# Reading a minibinder interface, swap by swap

Our target is N5-carboxyaminoimidazole ribonucleotide mutase: MGSESDRPVMEAASQELDERRIQYEVSVLSAHRAPDQVADYARSAQARGLKVIIAGAGKAAALPGVIAAYTNLPVIGVPIKTSDLGGLDSLLSIVQMPSGVPVACVAINGARNAAILAARILDV

Our starting minibinder has 86 residues: SNAYPAPPDEARLARMTLAELVAFHNRRSDEAVERTADLAGREAFDFHRRAMALVDEAIVRRFRQDYGEDALDGLGSSGSKISPSN

A model of the two together, with the target as the first chain:
């Protein structure tokens, strides 16, 4: 996720993964402030054993697209409702990605379904 | 089955307001996730992306129509700061 402010929405994904007994990790990374850290995270994810990445896109709405540019792992973007445009800006930042940067975009604040889709990808 | 991809043809999407398209995106994404129950792996991922492609494209297109071609650049707090072509 892009900032700690995204945590309340993204907690639903963690709860769903917990219920399914899926191991996961949580990282707070900002594509605006720490783009090199995001790139390093994405590049190393597969080698570290990660199979799917769920990225929240609130104030750091570019995060899912940046991650997807540096990994072949499936990336699921969660547009997070913001006070500015109710989540429209987050949604747009995910879905306008070029065709060469595949990100699956769930419903605004749809973190639970992001975890469900991740479970389908993991085949568990 | 018309695979919920009986997707609204593009002409129908073009008649929808931005608010209607966003609501449709939310409902269709939830339905697409449900329909991955029989799918696994990359196939589940690709299925969801395929299910959403036309609606999400229509959202971007409608936003540009309503607010101008440069409006996505004006989403500073939500936009990418990294040029894709840099």
């Amino acid at each position: 996720m892009g900032s700690e402010s995204d945590r309340p929405v993204m907690e639903a994904a963690s709860q769903e993964l917990d219920e399914r007994r899926i191991q996961y990790e949580v990282s707070v990374l900002s594509a605006h402030r720490a783009p090199d850290q995001v790139a390093d995270y994405a590049r190393s994810a597969q080698a570290r054993g990660l199979k799917v990445i769920i990225a929240g896109a609130g104030k750091a709405a570019a995060l899912p697209g940046v991650i997807a540019a540096y990994t072949n792992l499936p990336v699921i973007g969660v547009p997070i409702k913001t006070s500015d445009l109710g989540g429209l800006d987050s949604l747009l930042s995910i879905v306008q990605m070029p065709s060469g940067v595949p990100v699956a975009c769930v419903a605004i604040n749809g973190a639970r379904n992001a975890a469900i889709l991740a479970a389908r990808i993991l085949d568990v | 089955s018309n695979a919920y991809p009986a997707p609204p043809d593009e002409a129908r999407l073009a008649r929808m307001t931005l608010a209607e398209l966003v609501a449709f995106h939310n409902r269709r994404s939830d339905e697409a996730v449900e329909r991955t129950a029989d799918l696994a792996g990359r196939e589940a991922f690709d299925f969801h992306r395929r299910a959403m492609a036309l609606v999400d494209e229509a959202i971007v297109r409608r936003f540009r129509q309503d607010y101008g071609e440069d409006a996505l650049d004006g989403l500073g707090s939500s936009g990418s700061k990294i040029s894709p072509s840099n």

The binder's second and third helices cover a largely hydrophobic site, including target Leu88 to Gln96, Pro102 to Ile108, and the helix carrying Asn113 and Arg120. Every structure and binding effect here is predicted, not measured. Swaps are always in the binder, and each design is compared with the best so far, the reference.

## 1. Positions 30 and 37

We begin with p.Asp30Glu and p.Ala37Glu in helix 2. Asp30 hydrogen-bonds to target Asn113; Ala37 grazes target Arg120. The swaps leave a predicted equally good binder, so the reference stays. Both glutamates merely brush those partners, suggesting the lost hydrogen bond is dispensable.

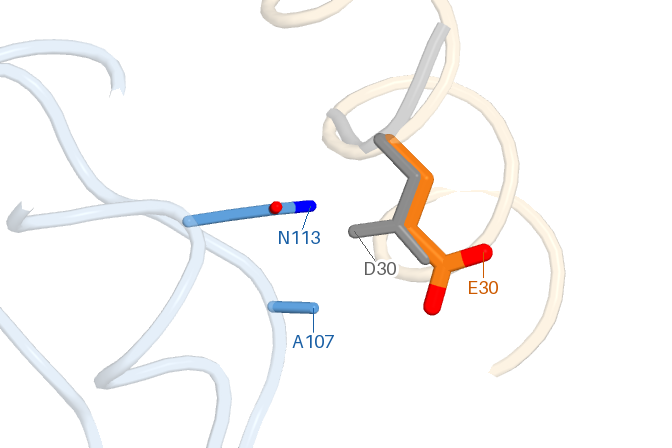
Here is p.Asp30Glu beside target Ala107 and Asn113, with the old side chain gray, the new orange and the target blue. The close-ups each come from a single predicted structure, whose polar contacts are dashed; the text follows the consensus of the predictions, so the two can differ.

## 2. Position 75

Next comes p.Leu75Ile, at a loop residue resting on target Leu92. Following this swap, predicted binding is essentially unaltered, and we keep leucine. Isoleucine holds that contact and adds target Asp89; similar size and hydrophobicity probably explain the tie.

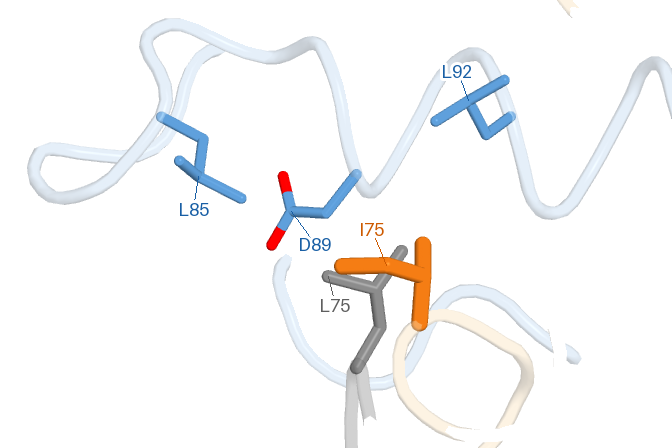
We see p.Leu75Ile with target Leu85, Asp89 and Leu92.

## 3. Positions 49 and 63

In helix 3, we try p.Arg49Ile and p.Phe63Ala. Arg49 lies against target Pro102, Val103 and Ala104, and Phe63 against target Leu88 and Leu92. This design is computed to bind about as strongly as the reference, which stands. Ile49 keeps the same partners, suggesting packing matters more than charge there. Ala63 retains only Leu92, and the binder repositions.

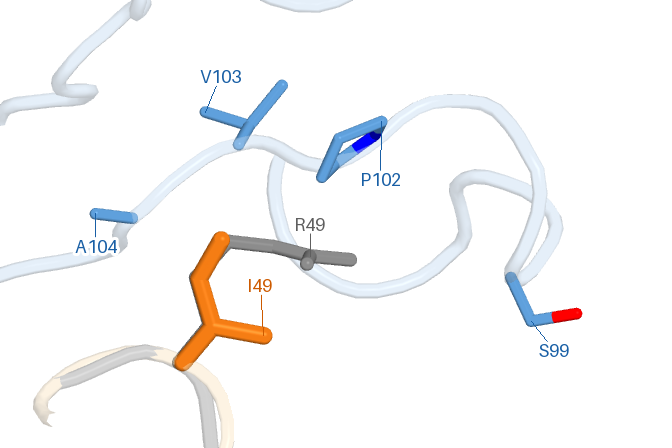
This is p.Arg49Ile against target Pro102, Val103 and Ala104.

## 4. Positions 26, 29 and 75

Now take p.Asn26Pro, p.Ser29Thr and p.Leu75Tyr. Asn26 and Ser29 hydrogen-bond to the backbone of target Ile108 and Ala107, respectively; Leu75 touches target Leu92. The prediction is a much looser binder, which we drop. No reliable placement emerges. Proline could disrupt helix 2, but we cannot separate the swaps.

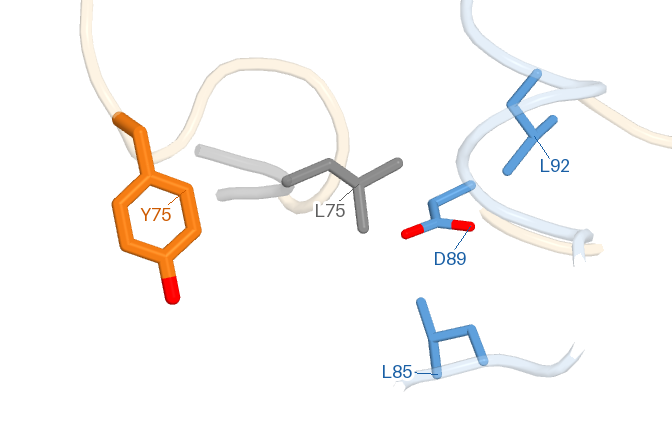
Overlaid on the reference pose, p.Leu75Tyr appears with target Asp89 and Leu92.

## 5. Positions 18, 44 and 49

Consider p.Leu18Pro, p.Ala44Phe and p.Arg49Ile, at helical residues contacting target Leu88, Arg120 and Pro102 to Ala104, respectively. This variant is predicted to be less able to bind, and is set aside. Pro18 nearly loses Leu88, Phe44 adds target Leu117, and the binder shifts. Since design 3 tolerates Ile49, suspicion falls on the other swaps.

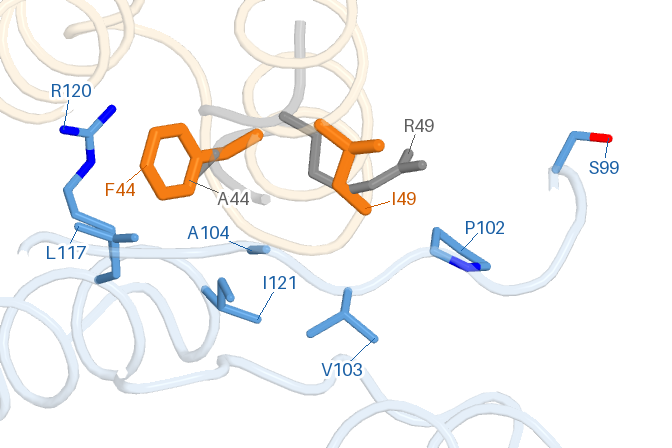
Both p.Arg49Ile and p.Ala44Phe appear near target Pro102, Ala104, Leu117 and Arg120.

## 6. Positions 36 and 40

We turn to p.Thr36Lys and p.Ala40Pro. Thr36, in helix 2, hydrogen-bonds to target Arg120; Ala40, in the following loop, touches target Asp123. The modelled interface is far less stable, so neither is kept. The binder's position becomes uncertain. Lysine may repel the arginine, or proline may distort the loop.

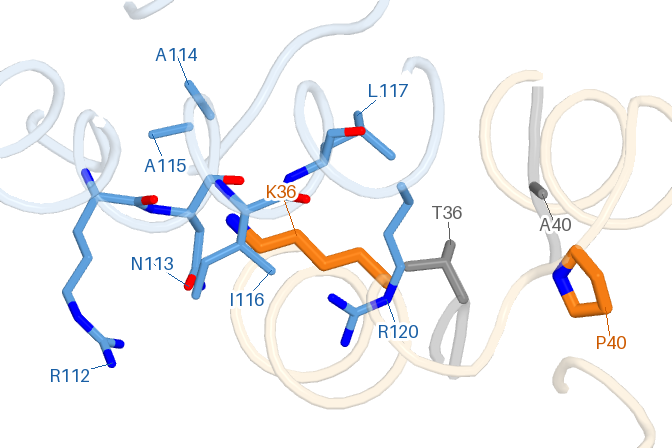
On the reference pose, p.Thr36Lys and p.Ala40Pro appear with target Ile116, Leu117 and Arg120.

## 7. Position 84

Out in the C-terminal tail, p.Pro84Ala replaces a residue with no steady target contact. It leaves a predicted stronger binder, our new reference. The pose moves, and Ala84 lightly touches target Tyr24 and Leu50. Such faint contacts explain little; perhaps removing proline frees the backbone to pair as a strand.

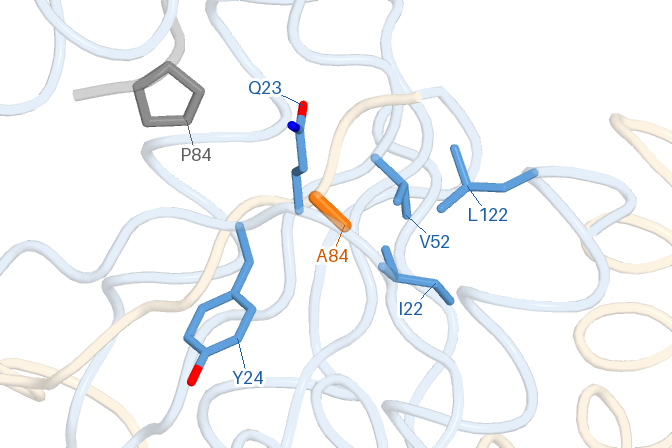
With the old binder overlaid on the new pose, p.Pro84Ala appears near target Tyr24 and Val52.

## 8. Positions 33 and 83

Next are p.Val33His and p.Ser83Phe. Val33, in helix 2, sits against target Asn113 and Ile116; Ser83, in the tail, skims target Ile53. Following these swaps, predicted binding is sharply reduced, and we discard them. No dependable pose remains. Either bulky ring might crowd its surroundings.

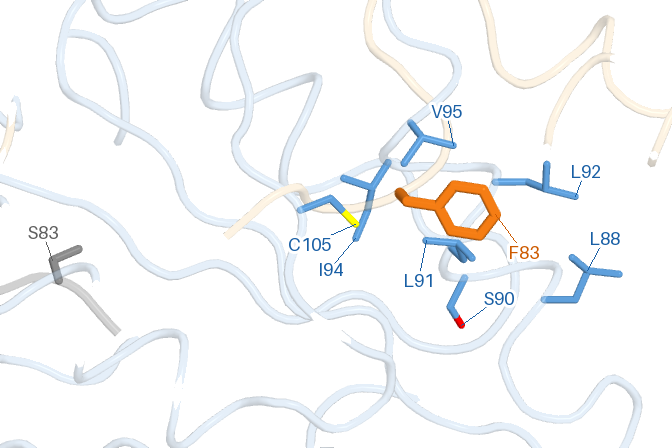
Laid onto the reference pose, p.Ser83Phe appears with target Leu91, Ile94 and Val95.

## 9. Positions 25 and 82

Now we evaluate p.His25Phe and p.Ile82Leu. His25, in helix 2, contacts target Leu91 and Cys105 and hydrogen-bonds to the target's Val106 backbone; the tail's Ile82 grazes target Val26 and Ile54. This design is computed to bind more weakly than the reference, which stays. Phe25 gains packing but cannot make that hydrogen bond, and Leu82 loses touch as the binder shifts. Either loss could matter.

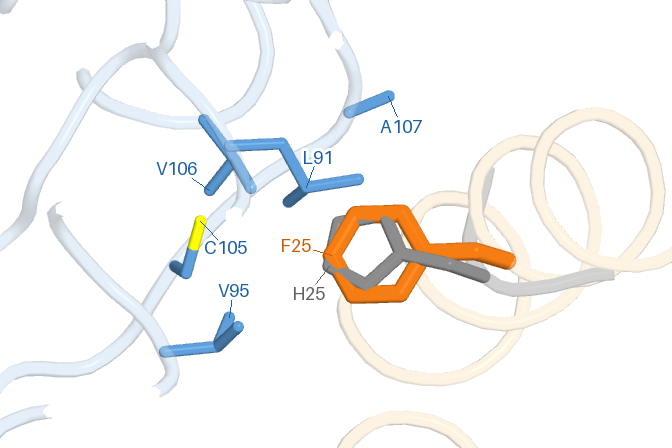
We see p.His25Phe among target Leu91, Cys105, Val106 and Ala107.

## 10. Positions 44, 60 and 80

Take p.Ala44Trp, p.Val60Asn and p.Ser80Val. In helix 3, Ala44 meets target Arg120 and Val60 meets target Val95 and Gln96; the tail's Ser80 brushes target Leu63. We expect a far looser binder and keep none of them. The pose is unresolved. Crowding at 44 or lost hydrophobic packing at 60 could contribute.

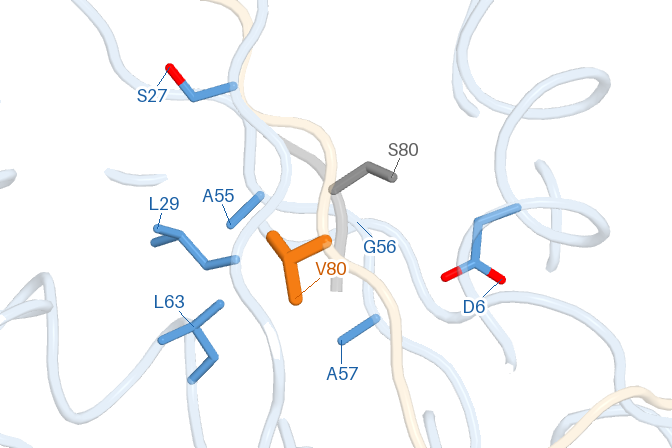
This is p.Ser80Val near target Ala55, Gly56 and Leu63.

## 11. Positions 30 and 33

With p.Asp30Leu and p.Val33Ser, we change Asp30, hydrogen-bonded to target Asn113, and Val33, which contacts target Asn113 and Ile116. This variant is predicted to be much less able to bind, and is dropped. It has no convincing placement. Design 1 loses that hydrogen bond harmlessly, so the likelier causes are leucine's nonpolar bulk or the loss of valine's packing.

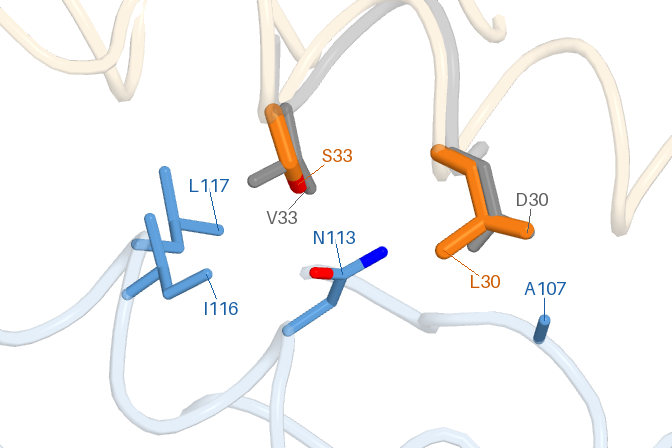
On the reference pose, p.Asp30Leu and p.Val33Ser appear with target Asn113 and Ile116.

## 12. Position 79

Back in the tail, p.Gly79Ser changes a residue without a lasting target partner. The modelled interface is about as stable as before, and glycine stays. Although the pose moves, serine finds no partner either, which may explain the tie.

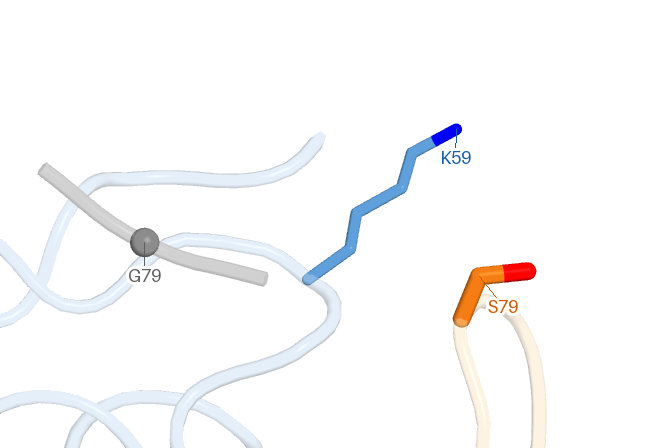
With the old binder laid onto the new pose, p.Gly79Ser appears near target Lys59.

## 13. Position 75

We try p.Leu75His, where the loop's leucine now rests on target Ala60. This leaves a predicted much weaker binder, so leucine remains. The complex cannot be modelled with confidence. Given the earlier tolerance of isoleucine, this position seems to prefer an aliphatic side chain to a polar ring.

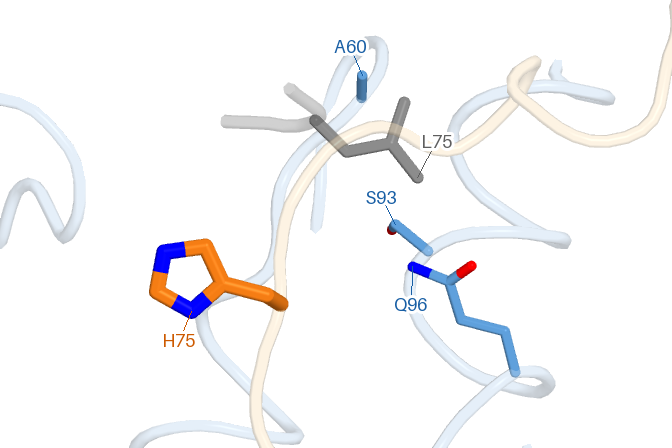
Overlaid on the reference pose, p.Leu75His appears with target Ala60, Ser93 and Gln96.

## 14. Positions 81 and 84

Next come p.Lys81Val and p.Ala84Val in the tail. Lys81 skims target Leu29, Ala55 and Gly56; Ala84 skims target Tyr24 and Leu50. Following these swaps, predicted binding is enhanced, and this becomes the reference.

Val81 forms backbone hydrogen bonding with target Ser27 and packs against target Leu29 and Tyr41. Val84 pairs with the backbone of target Lys51 and Val52, nestling among target Leu17, Ile22, Val52 and Leu122. Valine favors strands, so the pair plausibly helps the tail join the target's sheet.

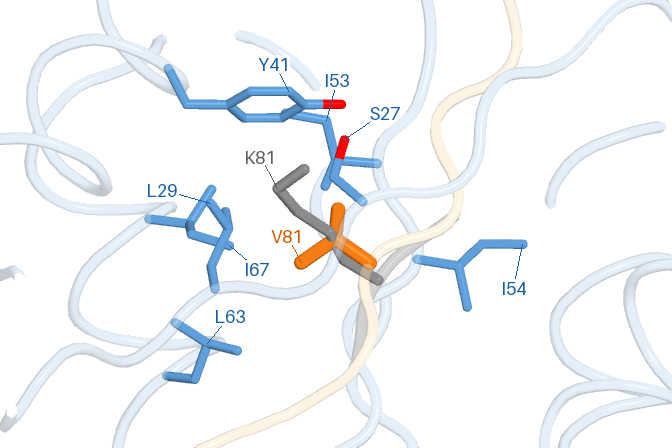
Here is p.Lys81Val among target Ser27, Leu29, Tyr41 and Ile67.

## 15. Positions 5, 80 and 84

Now evaluate p.Pro5Leu, p.Ser80Glu and p.Val84Ala. Pro5, in the N-terminal loop, has no steady target contact; Ser80 pairs with target Gly56's backbone; Val84 has the contacts just described. This design is computed to bind more strongly than the reference, and replaces it.

Leu5 stays unengaged. Glu80 keeps the backbone bond and adds packing against target Met10 and Val26, while binder Val81 gains target Ile67. Ala84 gives up its packing but keeps its pairing, suggesting the backbone matters most there. No swap earns the credit alone.

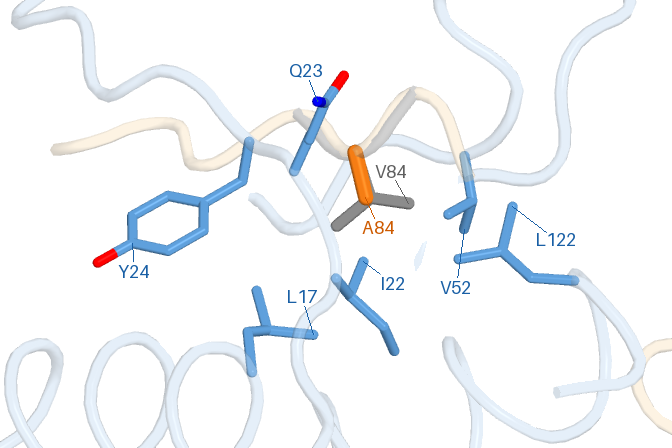
We see p.Val84Ala beside target Leu17, Ile22, Val52 and Leu122.

## 16. Position 60

In helix 3, p.Val60Ile changes a residue lying against target Val95 and Gln96. The prediction is a binder on par with the reference, so valine stays. Isoleucine touches the same residues; its extra carbon apparently adds little.

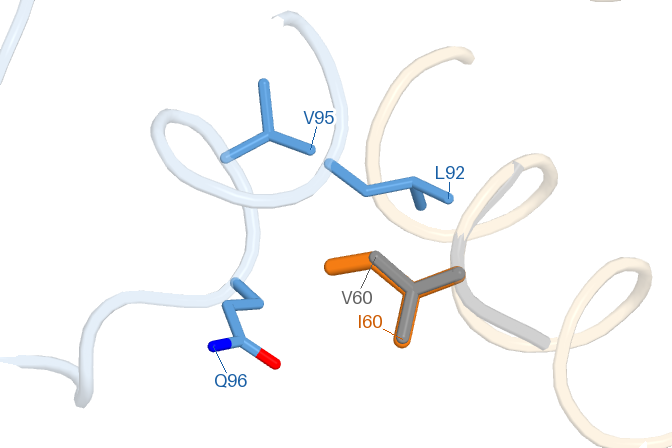
This is p.Val60Ile with target Leu92, Val95 and Gln96.

## What this target wants

The overall best is design 15, carrying p.Pro5Leu, p.Ser80Glu, p.Lys81Val and p.Pro84Ala. It is predicted to bind far better than the start, with a confidently modelled interface.

Its sequence is: SNAYLAPPDEARLARMTLAELVAFHNRRSDEAVERTADLAGREAFDFHRRAMALVDEAIVRRFRQDYGEDALDGLGSSGEVISASN

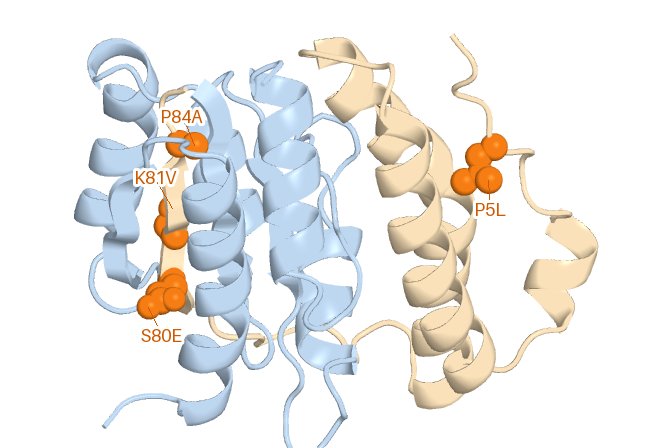
The final complex has the target pale blue, the binder pale orange, and side chains differing from the start as orange spheres.

The predictions favor keeping the helical face intact. Binder His25, Asn26 and Ser29 supply polar side chains to the backbone of target Val106 to Ile108, and Thr36 to target Arg120. Binder Leu18, Val22, Val33, Phe45 and Val60 provide hydrophobic packing, while Leu75 appears best kept aliphatic.

They also favor a tail that pairs with the target's strands, with valine at binder position 81, isoleucine at 82 and no proline at 84; glutamate fits at 80. Avoid histidine at 75. Be wary of prolines in the contacting helices and bulky rings at 33, 44 or 83, though those warnings come only from combined swaps.